# Fitting a minibinder to a Chloroflexota carbonic anhydrase

The site on this carbonic anhydrase from Chloroflexota poses a mixed chemical problem. Aromatic and aliphatic side chains lie among charged residues and exposed backbone, spread over helix, loop and strand. A binder has to cover the oily parts without depriving the polar groups of water or other partners.

Target sequence: MSKQQLPVIHCDALVVHCMDYRLQKFIQPWITVRFGYDNFDIISLAGAVHDYEMILKYVQMAVQIHNIGTVCLINHEDCRSYGKEGTYKRHKHDLQDAQNKIKALFPHLKVETFFLHLDGTFEPIS

The starting binder has 63 residues and three helices: NRERREKELRELLPIWFKEFSASEIKSLKKTFKQEKKTASGESKRYIEIFLDVAEKALKEMSQ

Structure prediction before any mutation:
Amino acid sequence: MSKQQLPVIHCDALVVHCMDYRLQKFIQPWITVRFGYDNFDIISLAGAVHDYEMILKYVQMAVQIHNIGTVCLINHEDCRSYGKEGTYKRHKHDLQDAQNKIKALFPHLKVETFFLHLDGTFEPIS
Amino acid sequence: NRERREKELRELLPIWFKEFSASEIKSLKKTFKQEKKTASGESKRYIEIFLDVAEKALKEMSQ
């Protein structure tokens, strides 16, 4: 009887961020440093948490398929998906709202929320 | 594996920094200095690697 375990399909995190091309140069190094090389799923879509129903679908999938422990939600300054409604207050609200809803559905997950400024500053949202 | 991830990070960061201005590297450096204060485990080690590579890159970019 073999005592060798089969490889577990696993990564630590799912990262959700906006598709905005101006921010990718900051996002890629930041998430790789934060979570480790080849240790996270990525979903890049217009407005990030602005499309909560879409991100929830992928959170469910990442939990089921890769048994993730962390969801990292990144909205950013000057988001075209939000347009004129994309104030800091609105982004903060939406990030906190998404965090609360995901934590309620998946109590075991850490849900981290950030607002990314155009200068590359990742501001944690509590 | 942590050792592999550390090695890959040390190789990738200089490549990524080729597309960055000094100001952009300094912005990320500031971010990670703050995050280091509460980081632990593998994340803290990766931050330390970032800061080391970023300092070297900034030194090479200065006169």

All structures and binding effects described here come from computation, and none from measurement. Each candidate makes one replacement in the incumbent, the best design so far, and is compared with it.

## 1. S27T

S27T, in the binder's second helix, is predicted to be beneficial. Serine donates a hydrogen bond to the backbone of target D119, whereas threonine rests against target G120 and T121. The added methyl group probably gives a closer fit to this strand, worth more than the lost bond. This candidate becomes the incumbent.

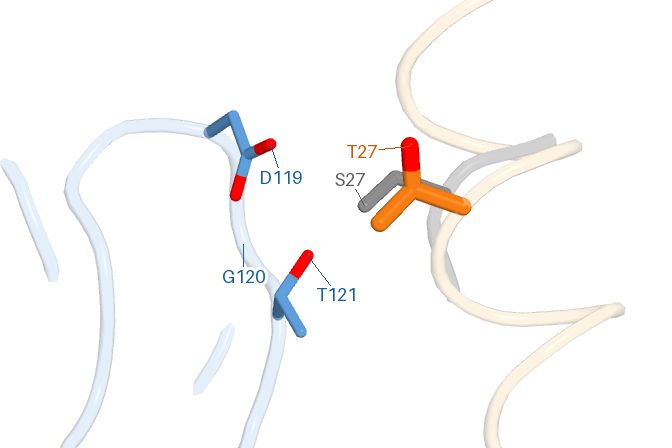
S27T beside target D119, G120 and T121, with the old side chain in gray, the new one in orange and target residues in blue. These views use one predicted model apiece and draw its polar contacts as dashes; the text goes by what most predictions agree on, which may be fewer bonds.

## 2. E42R

Reversing a charge in the third helix with E42R is predicted to be deleterious. Glutamate has no lasting contact with the target, while arginine forms a salt bridge to target D12. The contacts do not explain the decline, though exposed ion pairs often gain little because water already solvates both partners. E42 stays.

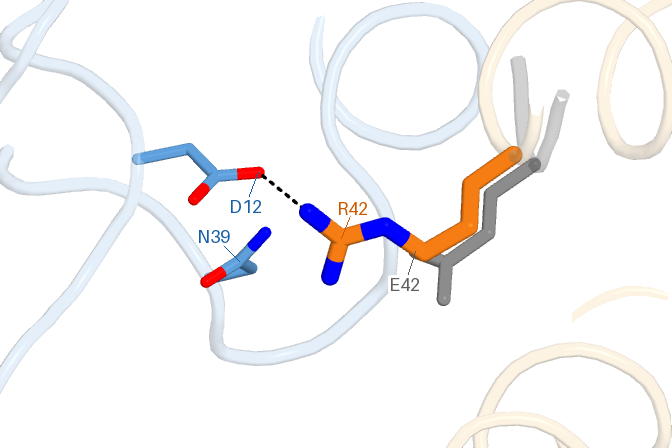
E42R with target D12 and N39.

## 3. Y46D

Y46D, also in the third helix, is predicted to be strongly deleterious. The tyrosine ring covers target V33 and G36, but aspartate only grazes V33. Binder R5 also loses its hold on target Y37 and N39, although binder E24 gains contact with target K25. A short, charged side chain is probably poor cover for this nonpolar patch, and the incumbent stands.

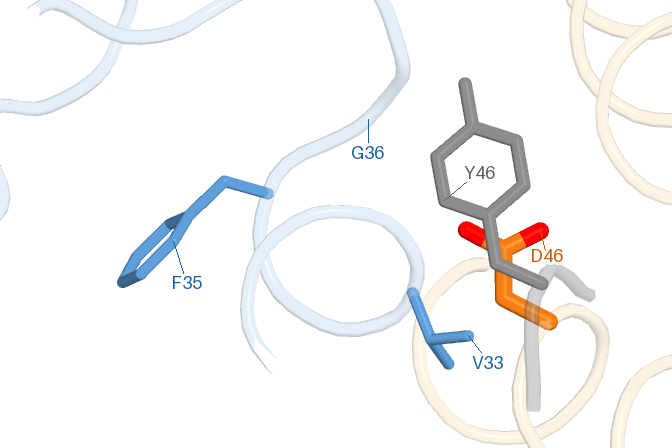
Y46D with target V33, F35 and G36.

## 4. L9S

In the first helix, L9S is predicted to be strongly deleterious. Leucine sits against target V33; with serine, the complex cannot be modelled reliably, so there are no new contacts to interpret. Losing hydrophobic bulk here plausibly removes an anchor. Leucine is retained.

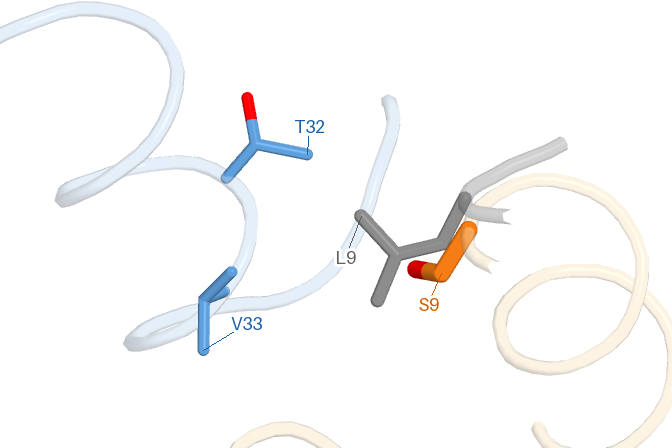
L9S with target T32 and V33.

## 5. R5K

The first-helix replacement R5K is predicted to be deleterious. Arginine lies along target G36, Y37 and N39 and hydrogen-bonds to the Y37 backbone. Lysine exchanges all this for a salt bridge to target D38. Positive charge alone seems insufficient: the loop may need arginine's reach and flat guanidinium group. The incumbent is unchanged.

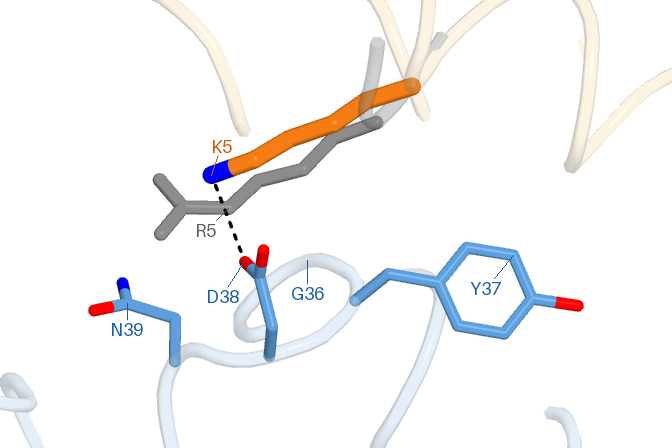
R5K with target G36, Y37, D38 and N39.

## 6. S43E

S43E, in the third helix, is predicted to be beneficial. Serine hydrogen-bonds to the backbone of target R34. Glutamate instead lies against that arginine and forms a salt bridge with it. Combining surface contact with complementary charge may be what makes this ion pair useful. The replacement is carried forward.

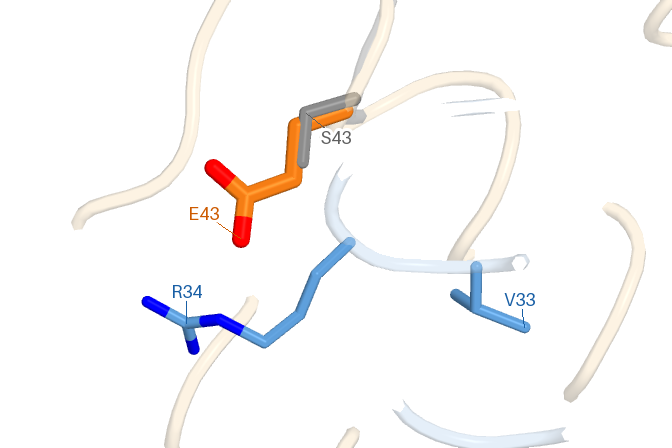
S43E with target V33 and R34.

## 7. E8T

Shortening a first-helix side chain with E8T is predicted to be beneficial. Both residues touch target Y37, so the contacts offer no clear explanation. One possibility is that threonine covers the ring without bringing a negative charge near target D38. T8 joins the incumbent.

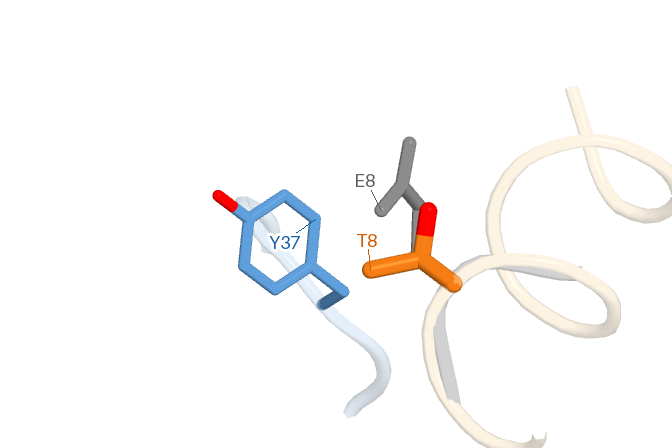
E8T with target Y37.

## 8. R5H

R5H is predicted to be strongly deleterious. Histidine keeps the contact with target Y37 and the bond to its backbone, but loses target G36 and N39. The salt bridge that arginine makes to target D38 in this incumbent becomes a hydrogen bond, and binder L9 gains contact with target T32. Lysine also lost G36 and N39, suggesting that broad coverage of the loop matters. Arginine stays.

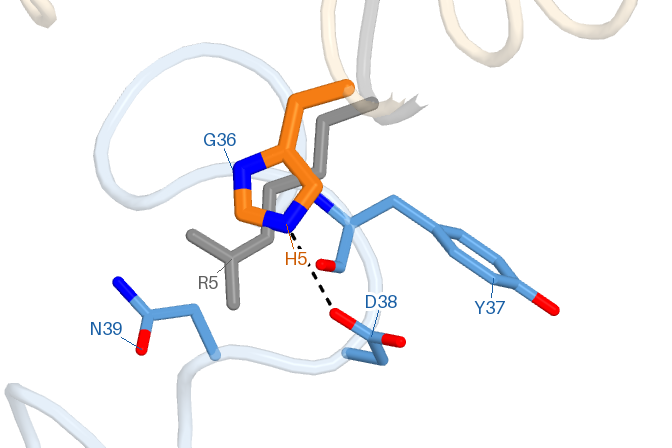
R5H with target G36, Y37, D38 and N39.

## 9. L9K

For L9K, the effect is predicted to be strongly deleterious. Leucine's contact with target V33 gives way, as it did with serine, to a complex too uncertain to interpret. Lysine has ample length but ends in a charge that is costly to bury. Together the two replacements suggest that this position needs a nonpolar side chain, and L9 remains.

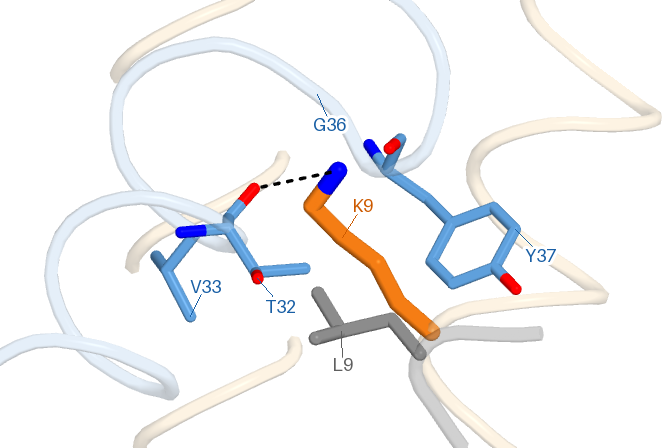
L9K with target T32, V33, G36 and Y37.

## 10. F20Y

Adding a hydroxyl with F20Y, in the loop after the binder's first helix, is predicted to be strongly deleterious. Phenylalanine touches target K25 and F26. Tyrosine stays against K25 and hydrogen-bonds to its backbone, but leaves F26; the backbone hydrogen bond between binder E19 and K25 also disappears. Satisfying the hydroxyl may draw the ring away from its hydrophobic partner. The candidate is set aside.

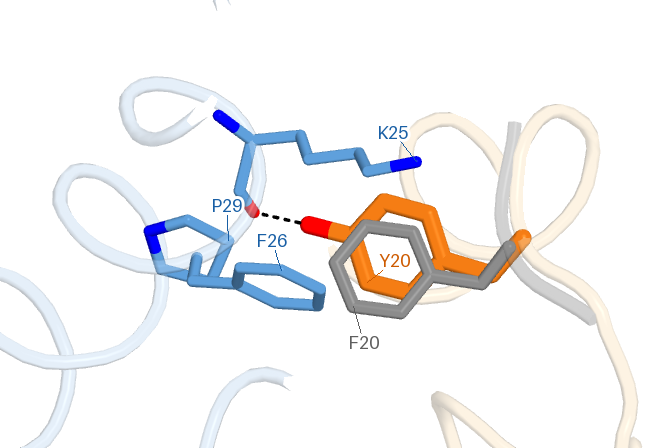
F20Y with target K25, F26 and P29.

## 11. F32W

F32W, in the second helix, is predicted to be deleterious. Tryptophan preserves phenylalanine's contacts with target W30 and V33 and extends to target R34. However, binder E35 loses its hydrogen bond to W30, and binder E19 its bond to target K25. The larger ring may crowd the interface and displace its neighbours. The incumbent keeps F32.

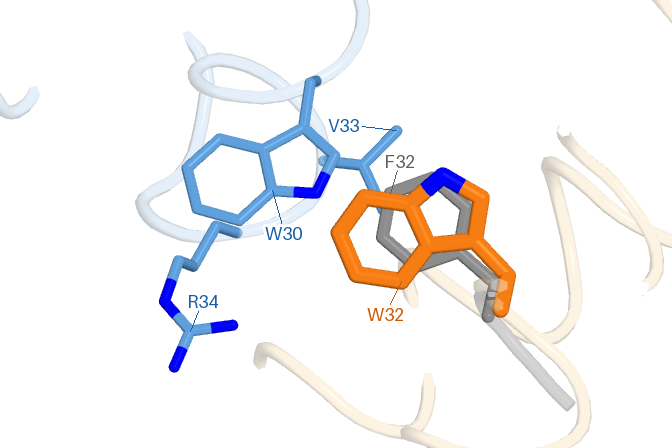
F32W with target W30, V33 and R34.

## 12. T31V

The second-helix replacement T31V is predicted to be beneficial. Threonine only brushes target W30 and F122, while valine settles against target T121. The two side chains have nearly the same shape, so exchanging a hydroxyl for a methyl probably makes this position easier to bury. This becomes the new incumbent.

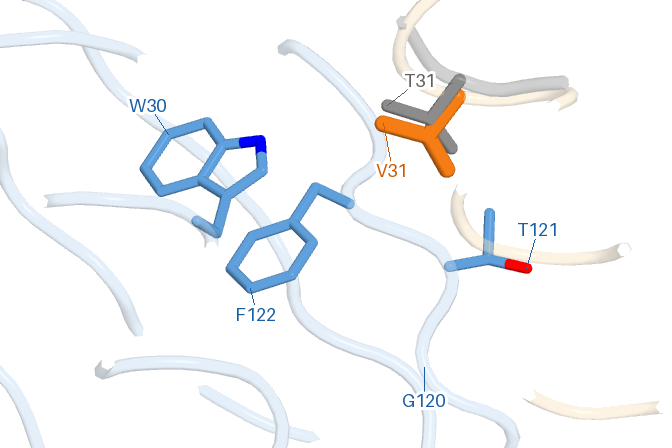
T31V with target W30, G120, T121 and F122.

## 13. E24V

Near the start of the second helix, E24V is predicted to be strongly deleterious. Glutamate touches target F26 and forms a salt bridge with target K25; valine touches both but cannot pair with the charge. Binder F20 shifts from those residues to target P29, and binder E19 loses its bond to K25. New contacts, from binder R5 to target N39 and binder L28 to F26, do not compensate. The salt bridge may hold this edge in register, and E24 is kept.

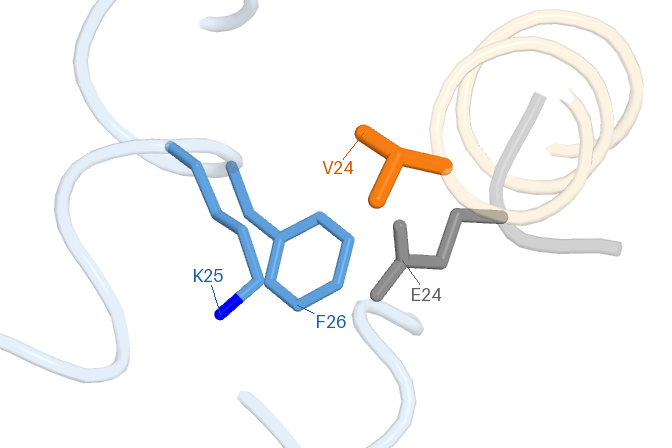
E24V with target K25 and F26.

## 14. L28I

L28I, a change of branching in the second helix, is predicted to be strongly deleterious. Leucine meets target F122, whereas isoleucine meets target F26. Binder W16, E19 and T27 also lose contacts with target Q28, K25 and G120, respectively. Since these isomers are similarly hydrophobic, shape is the likely cause: branching next to the backbone may shift how the helix sits. The incumbent holds.

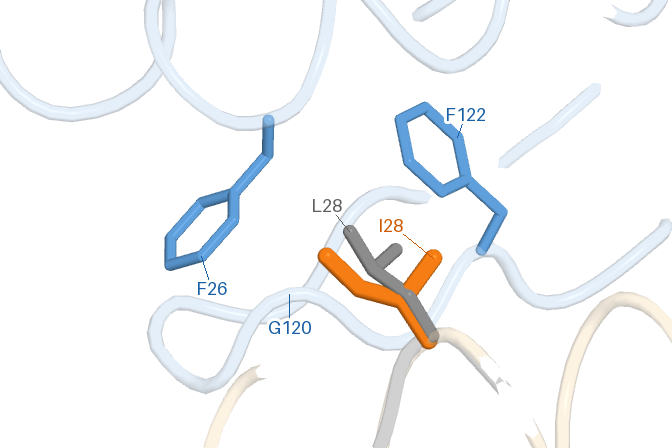
L28I with target F26, G120 and F122.

## 15. F20L

In the binder's loop, F20L is predicted to be beneficial. Leucine keeps phenylalanine's contacts with target K25 and F26, although binder E19 loses its bond to K25. Tyrosine lost that bond too, so it cannot by itself explain their opposite outcomes. A compact, nonpolar side chain that still reaches F26 appears to fit best. L20 is carried forward.

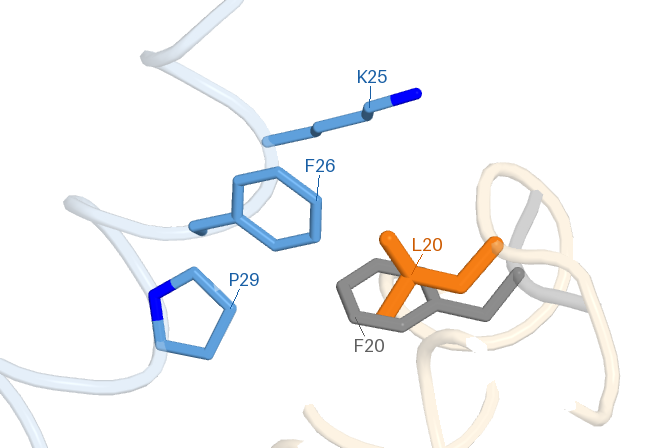
F20L with target K25, F26 and P29.

## 16. T27S

Restoring serine with T27S is predicted to be deleterious. Threonine now lies against target D119, G120 and T121, while serine offers only its hydrogen bond to the D119 backbone. This mirrors the first candidate and supports the inference that the methyl group improves the fit. Threonine remains.

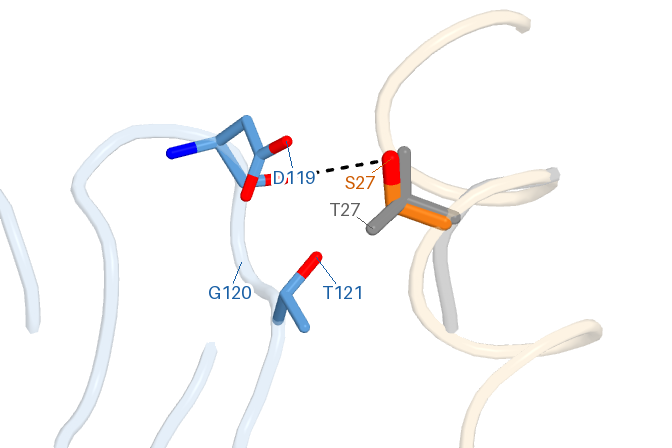
T27S with target D119, G120 and T121.

## 17. F32V

F32V is predicted to be neutral. Valine gives up phenylalanine's contacts with target W30 and V33 and makes no stable ones of its own. Meanwhile binder L9 gains target T32 and binder V31 gains target F122, which may offset the loss. Taken with the tryptophan result, this suggests the position tolerates shrinking better than growing. The incumbent is retained.

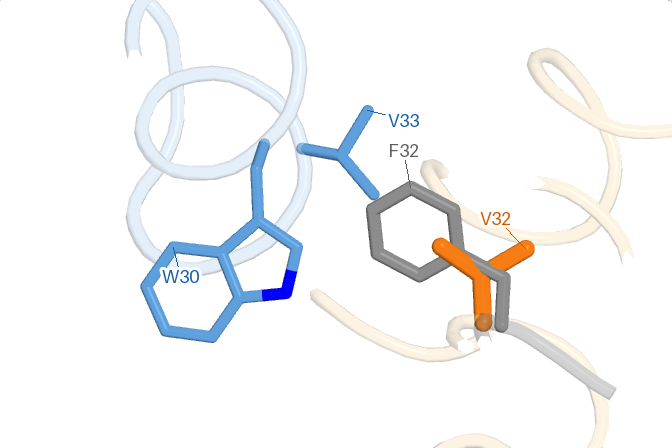
F32V with target W30 and V33.

## What the target asks of a binder

The best design combines E8T+F20L+S27T+T31V+S43E. It is predicted to be far better than the starting binder, and its interface is modelled with confidence.

Final sequence: NRERREKTLRELLPIWFKELSASEIKTLKKVFKQEKKTASGEEKRYIEIFLDVAEKALKEMSQ

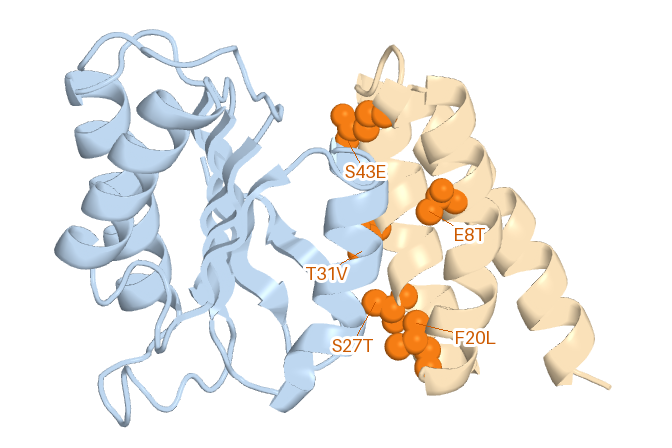
The final complex, with the target in pale blue, the binder in pale orange and side chains that differ from the start as orange spheres.

The predictions favor hydrophobic cover around target V33, particularly from binder L9 and Y46; the polar or charged replacements tried there are very costly. Binder I47 and F50 also touch V33, and W16 lies against target Q28, P29 and T32, but these positions remain untested. Binder position 32 accepts phenylalanine or valine more readily than tryptophan.

Around target F26 and the strand from G120 to F122, the predictions favor closely fitted shapes: leucine at binder positions 20 and 28, threonine at 27 and valine at 31. Tyrosine at 20 and isoleucine at 28 are best avoided, conservative as they look.

The favored charged residues also make surface contact. Binder R5 lies along the target's G36 to N39 loop, with an uncharged T8 nearby on target Y37. Binder E24 pairs with target K25 while touching F26, and binder E43 rests against its partner, target R34. Avoid trading such contacts for an isolated hydrogen bond or salt bridge, since in these predictions a new polar link alone does not make a better design.